Mutating a minibinder against a Thalassospira SLT domain protein

The target was a transglycosylase SLT domain-containing protein from Thalassospira, possibly a single domain of it.

Target sequence: MRARIGILSIVFCLGIPGKSVTAGEVRHTCLTAATLAEEKYDIPAGLLTAIGLRESRFDGQMWPWSLNIAGSARRYATSLDARKVVRRLQDAGQVGFDVGCFQIHFRWLGQSCVKSAEILLDPGLNAFCAAGYLKQLRQTTGSWTSAVEAYHVGPNRQDPSARRRARKYACLVGKTFATIRGVDAECDKE

Starting binder: MTLKELEEEINKQKNPKIRKALQKQLKYVKEVFPGDTPQGKQMMVDYLEFFLEMAKLEEKKEK

Modelled complex:
Amino acid sequence: MRARIGILSIVFCLGIPGKSVTAGEVRHTCLTAATLAEEKYDIPAGLLTAIGLRESRFDGQMWPWSLNIAGSARRYATSLDARKVVRRLQDAGQVGFDVGCFQIHFRWLGQSCVKSAEILLDPGLNAFCAAGYLKQLRQTTGSWTSAVEAYHVGPNRQDPSARRRARKYACLVGKTFATIRGVDAECDKE
Amino acid sequence: MTLKELEEEINKQKNPKIRKALQKQLKYVKEVFPGDTPQGKQMMVDYLEFFLEMAKLEEKKEK
């Protein structure tokens, strides 16, 4: 049956048969999911959005059908195309890749939130998992800046090179966050 | 709210199309999240609440 009600339309990325999400729907879905997740987890308005724009920007928006495989960024036109790649990775036993709007690393974050990586192609689930993690990092590190740093480097935060990457990442996210909120910010490019 | 309480609320929905859609989503969440710990059950409830809020926002946009 192809008839849709409002609730089913919102979860179309969760496996409703016979339908793909267009790029326009994708933009609204990632952004809407980020906005609601920020509210639910008491994340400063725009901060998770800034992370998503940093992590998966494509064609001016966050892109849910985004992968990073061994450092290679991949963008797919449809959820089906991305799902096929994720299934091949999972069939091969690979867990070291990033998925979706907020580029959730499946081994380190995704597996603690969801049972399989293809689920993270859904903007709602991706945002839910990412926001929960960012909130946990806020509680652990004591500040939103440190939480954003830890979001990027995860278990490598003690290494000096990783710490430099984390500070640069947090500054770039902070610049995007400031832009969203209508203020200027600058970053050192080291 | 507990997962059991949420299941009961879903089963009480009067509109059969909405009830069936929510029951399908409830089954899906049990497949998506780790379900054999209290933390996993709480994640299921938290996501269903999040999902329902997204659904409300989309309905408002259509009007």
């Amino acid at each position: 049956m192809r008839a849709r009600i409002g609730i089913l339309s919102i979860v179309f990325c969760l496996g409703i048969p016979g339908k793909s999400v267009t790029a326009g729907e994708v933009r609204h879905t990632c952004l809407t999911a980020a906005t609601l997740a920020e509210e639910k987890y008491d994340i400063p308005a725009g901060l998770l959005t800034a992370i998503g724009l940093r992590e998966s920007r494509f064609d001016g928006q966050m892109w849910p059908w985004s992968l990073n495989i061994a450092g290679s960024a991949r963008r797919y036109a449809t959820s089906l195309d991305a799902r096929k790649v994720v299934r091949r990775l999972q069939d091969a036993g690979q867990v070291g890749f990033d998925v979706g709007c907020f580029q959730i690393h499946f081994r380190w974050l995704g597996q603690s939130c969801v049972k399989s990586a293809e689920i993270l192609l859904d903007p709602g689930l991706n945002a839910f998992c990412a926001a929960g993690y960012l909130k946990q990092l806020r509680q652990t590190t004591g500040s939103w800046t440190s939480a954003v740093e830890a979001y990027h480097v995860g278990p490598n935060r003690q290494d000096p090179s990783a710490r430099r990457r984390a500070r640069k990442y947090a500054c770039l996210v902070g610049k995007t966050f400031a832009t969203i909120r209508g203020v200027d910010a600058e970053c050192d490019k080291e | 709210m507990t997962l059991k309480e949420l299941e009961e609320e879903i089963n009480k929905q009067k509109n059969p199309k909405i009830r069936k859609a929510l029951q399908k989503q409830l089954k899906y969440v049990k497949e998506v999240f780790p379900g054999d710990t209290p933390q996993g059950k709480q994640m299921m409830v938290d996501y269903l609440e999040f999902f329902l809020e997204m659904a409300k926002l989309e309905e408002k946009k259509e009007k």

All structures and binding effects described here were computed, and however believable, none was measured.

Trial 1 mutated the binder's third helix with D46G and K61F. Asp46 had rested against target Phe128, and Lys61 had hydrogen-bonded to target Thr32. The pair was predicted to destabilize the complex, so the starting design remained the incumbent. No reliable pose emerged, but glycine's cost to a helix may have contributed.

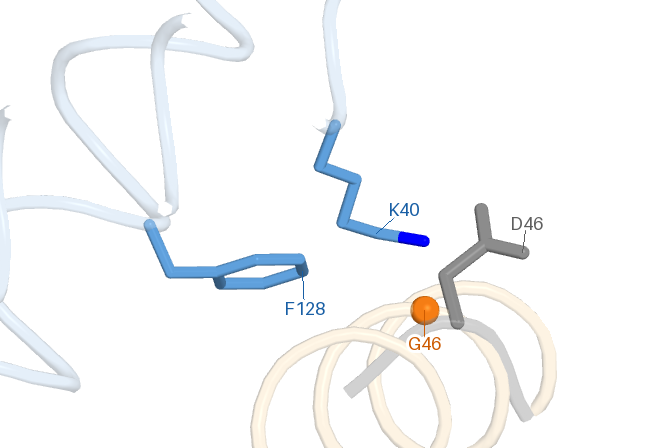
D46G near target Lys40 and Phe128, with the old side chain gray, the new one orange and target residues blue. Each close-up shows one of several predicted models, with close polar atoms joined by dashes; the description keeps to bonds found in a majority of the models.

Trial 2 combined D46R, again beside target Phe128, with E53N, where the glutamate had touched target Leu36. Predicted affinity fell. The binder could not be placed with confidence, leaving open whether a positive charge near target Lys40 was responsible.

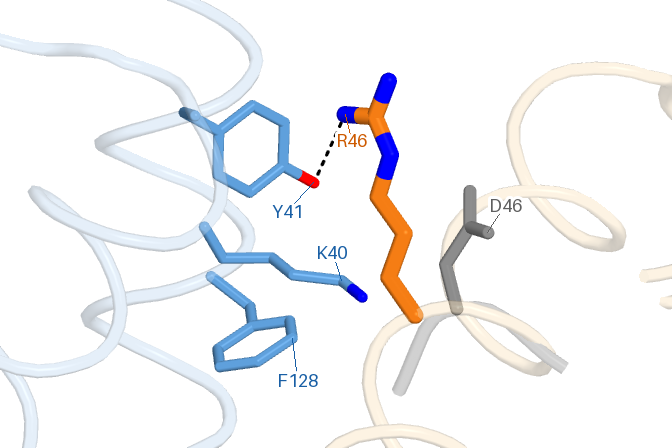
D46R with target Lys40, Tyr41 and Phe128.

Trial 3 introduced M54V and L57Y. Both original residues had contacted target Leu36, and Met54 had also reached target Ala33 and Gly124. The variant was inferior by the score, and its pose was too uncertain to suggest why.

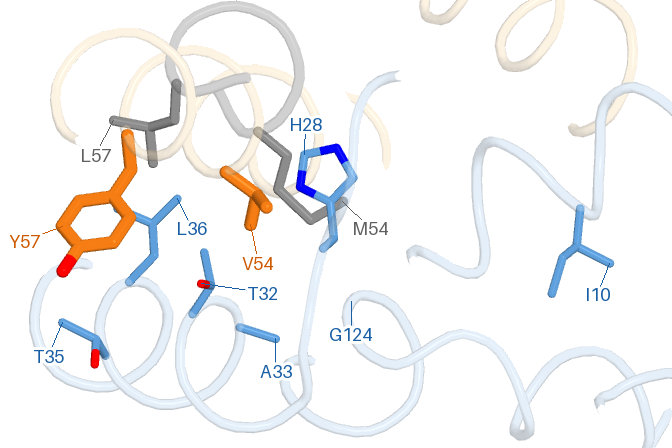
M54V and L57Y around target Thr32, Ala33, Leu36 and Gly124.

Trial 4 paired F51M with E53A. Phe51 had no consistent partner, while Glu53 lay against target Leu36. The result was a predicted loss, with no dependable structure to explain it.

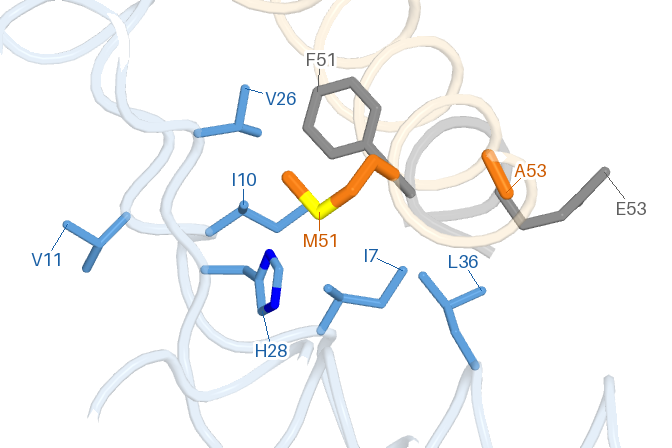
F51M and E53A near target Ile10, Val26, His28 and Leu36.

Trial 5 made D46E and Y47I. Both old side chains had touched target Phe128, and Tyr47 had also met target Leu125. This design was predicted to bind worse. Its placement was unresolved, though isoleucine might have covered that hydrophobic surface less well than a ring.

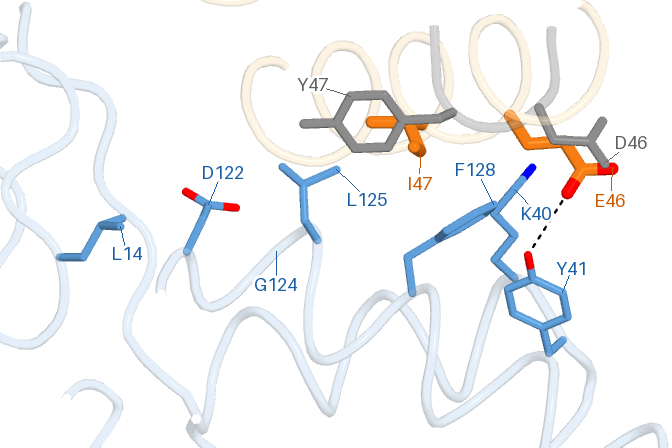
Y47I and D46E with target Lys40, Leu125 and Phe128.

Trial 6 tested F50V alone. Phe50 had been surrounded by target Leu36, Ala37, Lys40, Gly124 and Phe128. Predicted affinity rose sharply, and the variant became the incumbent. Val50 kept the contacts with Leu36, Lys40 and Phe128 as the binder shifted. Binder Tyr28 now reached target Leu125, and binder Met43 met target Phe128 and Cys129, although some contacts elsewhere disappeared. The bulky ring had perhaps kept the helices from settling onto the target.

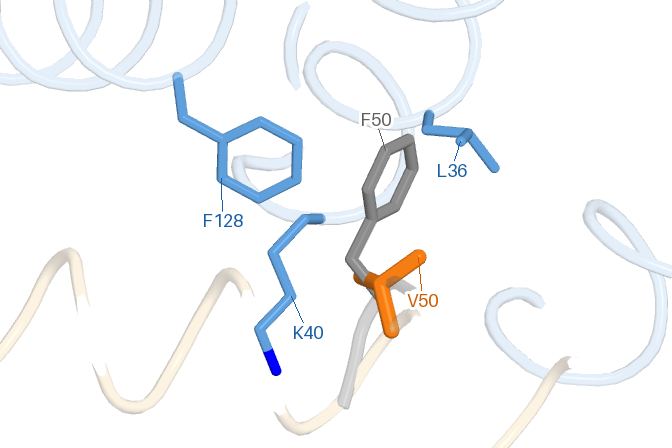
F50V with target Leu36, Lys40 and Phe128, the old binder laid onto the new pose.

Trial 7 brought together T37V and D46E. Thr37, in a binder loop, had grazed target Ser112. Asp46 now touched target Lys40, Tyr41 and Phe128, hydrogen-bonding to Tyr41. A large predicted loss followed, with no trustworthy pose. Removing the threonine hydroxyl or lengthening the acid could each have disturbed a polar contact.

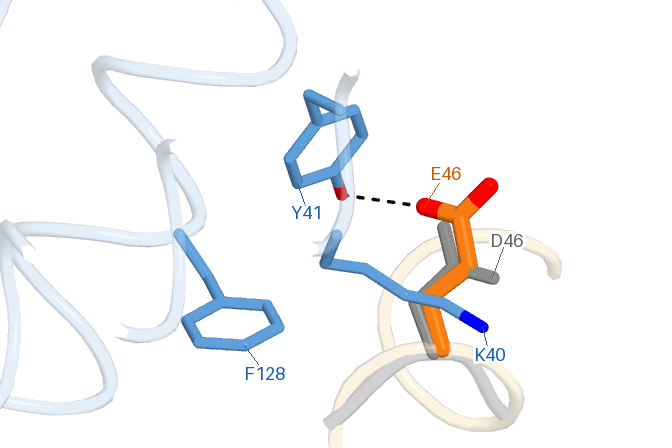
D46E beside target Lys40, Tyr41 and Phe128.

Trial 8 made P34N and E58Q. Pro34, in the same loop, had lain against target Cys113 and Val114, while Glu58 had no lasting contact. The pair was predicted to stabilize the complex greatly, and both mutations were carried forward. Asn34 still touched Val114, hydrogen-bonded to the backbone of target Gln111, and formed a backbone-to-backbone bond with Cys113. Gln58 stayed clear of the target. Proline lacks a backbone NH, so the new bonds offered a likely explanation, though neither mutation was tested alone.

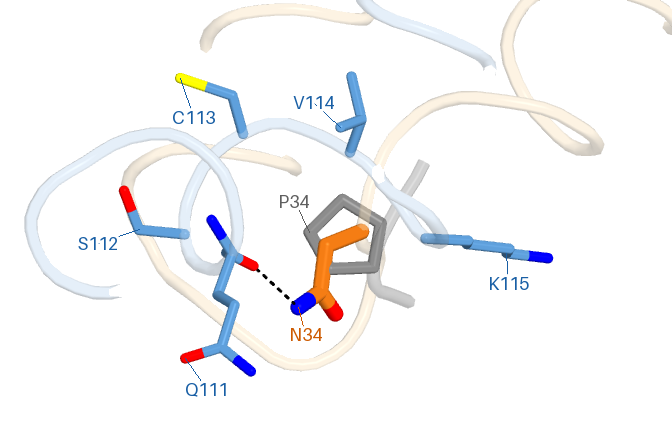
P34N along target Gln111, Ser112, Cys113, Val114 and Lys115.

Trial 9 tested M43T, where the methionine had contacted target Phe128 and Cys129. The variant was superior by the score and became the incumbent. Thr43 kept both partners and added target Cys113. Binder Phe33 gained contacts with target Cys113 and Val114, while binder Tyr28 lost a hydrogen bond to target Asp122. A shorter side chain probably let the binder loop nestle closer.

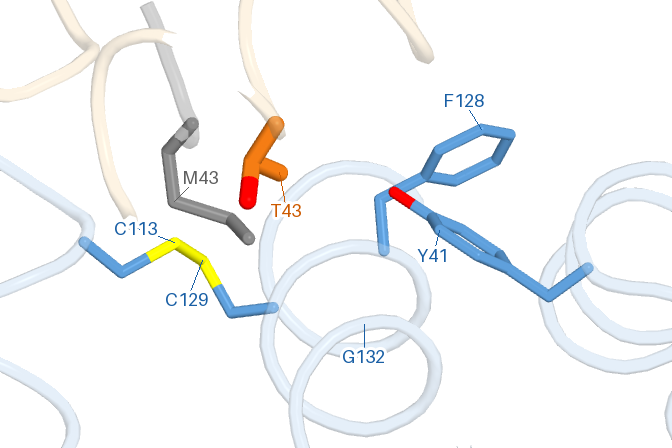
M43T among target Cys113, Phe128 and Cys129.

Trial 10 combined V32I and D46Y. Val32 had touched target Ile119 and Leu125 and bonded backbone to backbone with target Lys115. Asp46 had contacted target Lys40 and hydrogen-bonded to target Tyr41. Predicted affinity fell. Ile32 preserved the valine's contacts, while Tyr46 reached target Phe128 but lost the hydrogen bond. The pose moved, and binder Tyr28 left target Leu125. Either the missing bond or the added bulk could have been the cause.

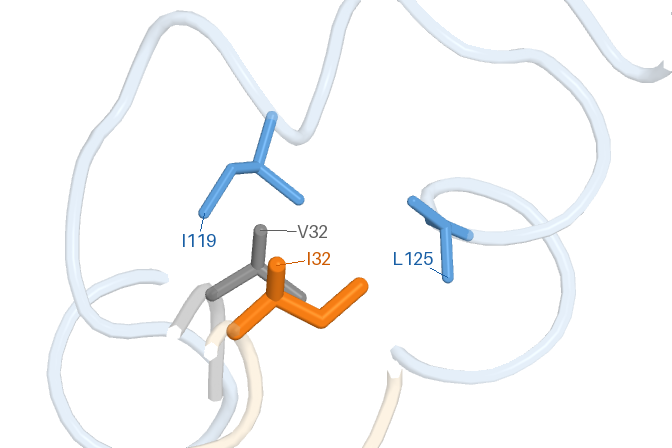
V32I against target Ile119 and Leu125.

Trial 11 made L57E, at a leucine that by then only brushed target Ile7. Predicted binding was essentially unchanged, and the incumbent stayed. Glu57 found no regular partner, suggesting that this position contributed little in this pose.

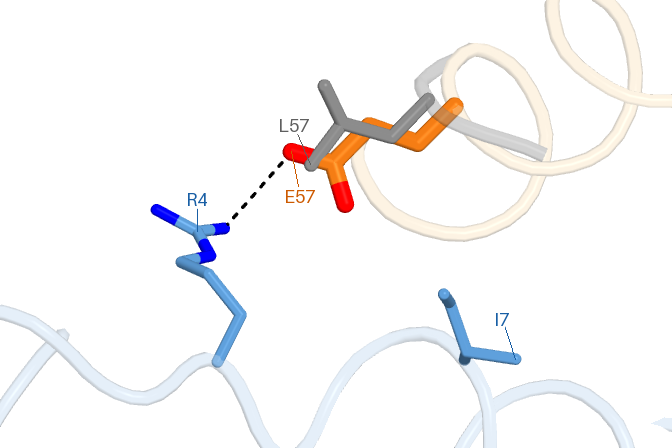
L57E near target Arg4 and Ile7.

Trial 12 tested N34F, replacing the asparagine that had hydrogen-bonded to target Gln111 and Cys113 and touched Val114. The design was predicted to bind far worse. Phe34 lay against target Cys113, Val114 and Lys115, but both hydrogen bonds vanished and the binder shifted. Hydrophobic contact apparently could not replace polar pairing with this exposed backbone.

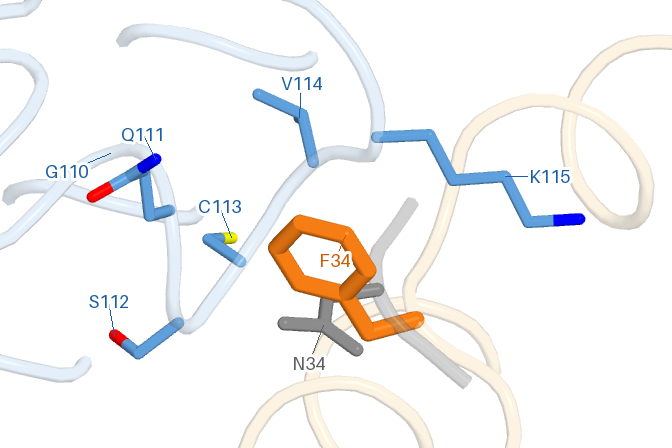
N34F beside target Gln111, Cys113, Val114 and Lys115.

Trial 13 replaced the same hydrogen-bonding asparagine through N34F and added F51L, where the phenylalanine now touched target Cys13. This was also a predicted loss, though a smaller one. Leu51 made no stable contact. Phe34 retained the backbone bond to target Cys113, which may have softened the loss, but again lacked the bond to target Gln111.

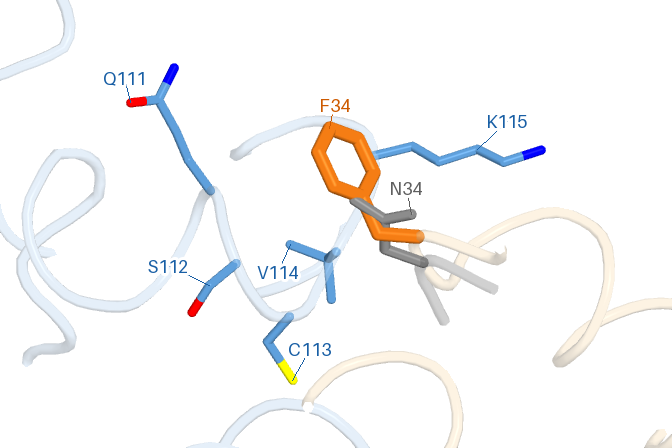
N34F with target Gln111, Ser112, Cys113, Val114 and Lys115.

Trial 14 paired A21E with M54L. Ala21 had contacted target Leu14, and Met54 now rested on target Ile10 and Leu36. The score hardly moved, and neither mutation was kept. In a shifted pose, Glu21 skimmed target Val21 and Thr22, Leu54 had no persistent partner, and binder Glu49 gained contact with target Lys40. Small gains and losses may have cancelled.

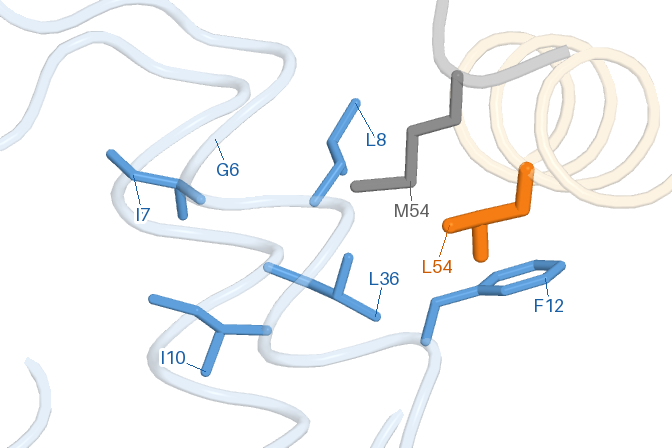
M54L near target Ile7, Ile10 and Leu36.

Trial 15 combined F51L and M54L, removing the phenylalanine beside target Cys13 and the methionine on target Ile10 and Leu36. Predicted affinity rose, and both mutations were kept. Leu54 held the methionine's partners, while Leu51 lightly touched target Val26 and His28. Farther away, binder Gln25, Tyr28 and Glu31 gained hydrogen bonds to target Gly24, Asp122 and Lys115, respectively. The leucines may have seated the binder better, but neither could be credited alone.

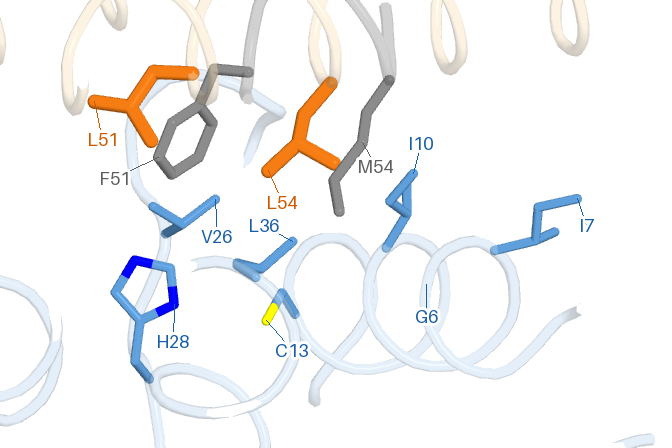
M54L and F51L among target Ile10, Cys13, Val26, His28 and Leu36.

That variant was the best overall. It carried P34N, M43T, F50V, F51L, M54L and E58Q, had a confidently modelled interface, and was predicted to bind far better than the starting design.

Final binder: MTLKELEEEINKQKNPKIRKALQKQLKYVKEVFNGDTPQGKQTMVDYLEVLLELAKLQEKKEK

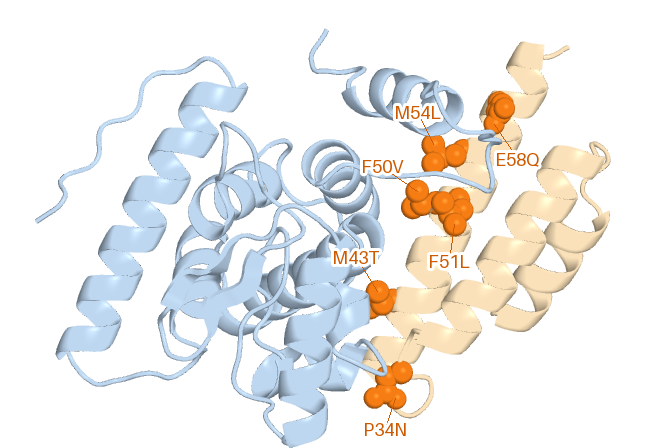
The whole final complex, with the target pale blue, the binder pale orange and the side chains that differ from the start as orange spheres.

The predictions favored a binder that hydrogen-bonded along the target loop and its flank, from Gln111 to Lys115. Binder residues 31, 32, 34 and 40 did so through their backbones, with polar Asn34, Thr37 and Gln39 adding further bonds. The target's hydrophobic surface around Leu125 and Phe128 was covered by binder Val32 and the rings of Tyr28, Phe33 and Tyr47.

Along the binder's third helix, the predictions favored modest side chains: threonine at 43, valine at 50, and leucines at 51 and 54 when introduced together. Binder Asp46 and Glu49 met target Tyr41 and Lys40, with Glu49 forming a salt bridge to the lysine, while position 57 tolerated a charge. The clearest thing to avoid was phenylalanine at binder position 34 or 50. Every replacement of Asp46 also accompanied a predicted loss, though always alongside another mutation, so keeping it was the cautious choice.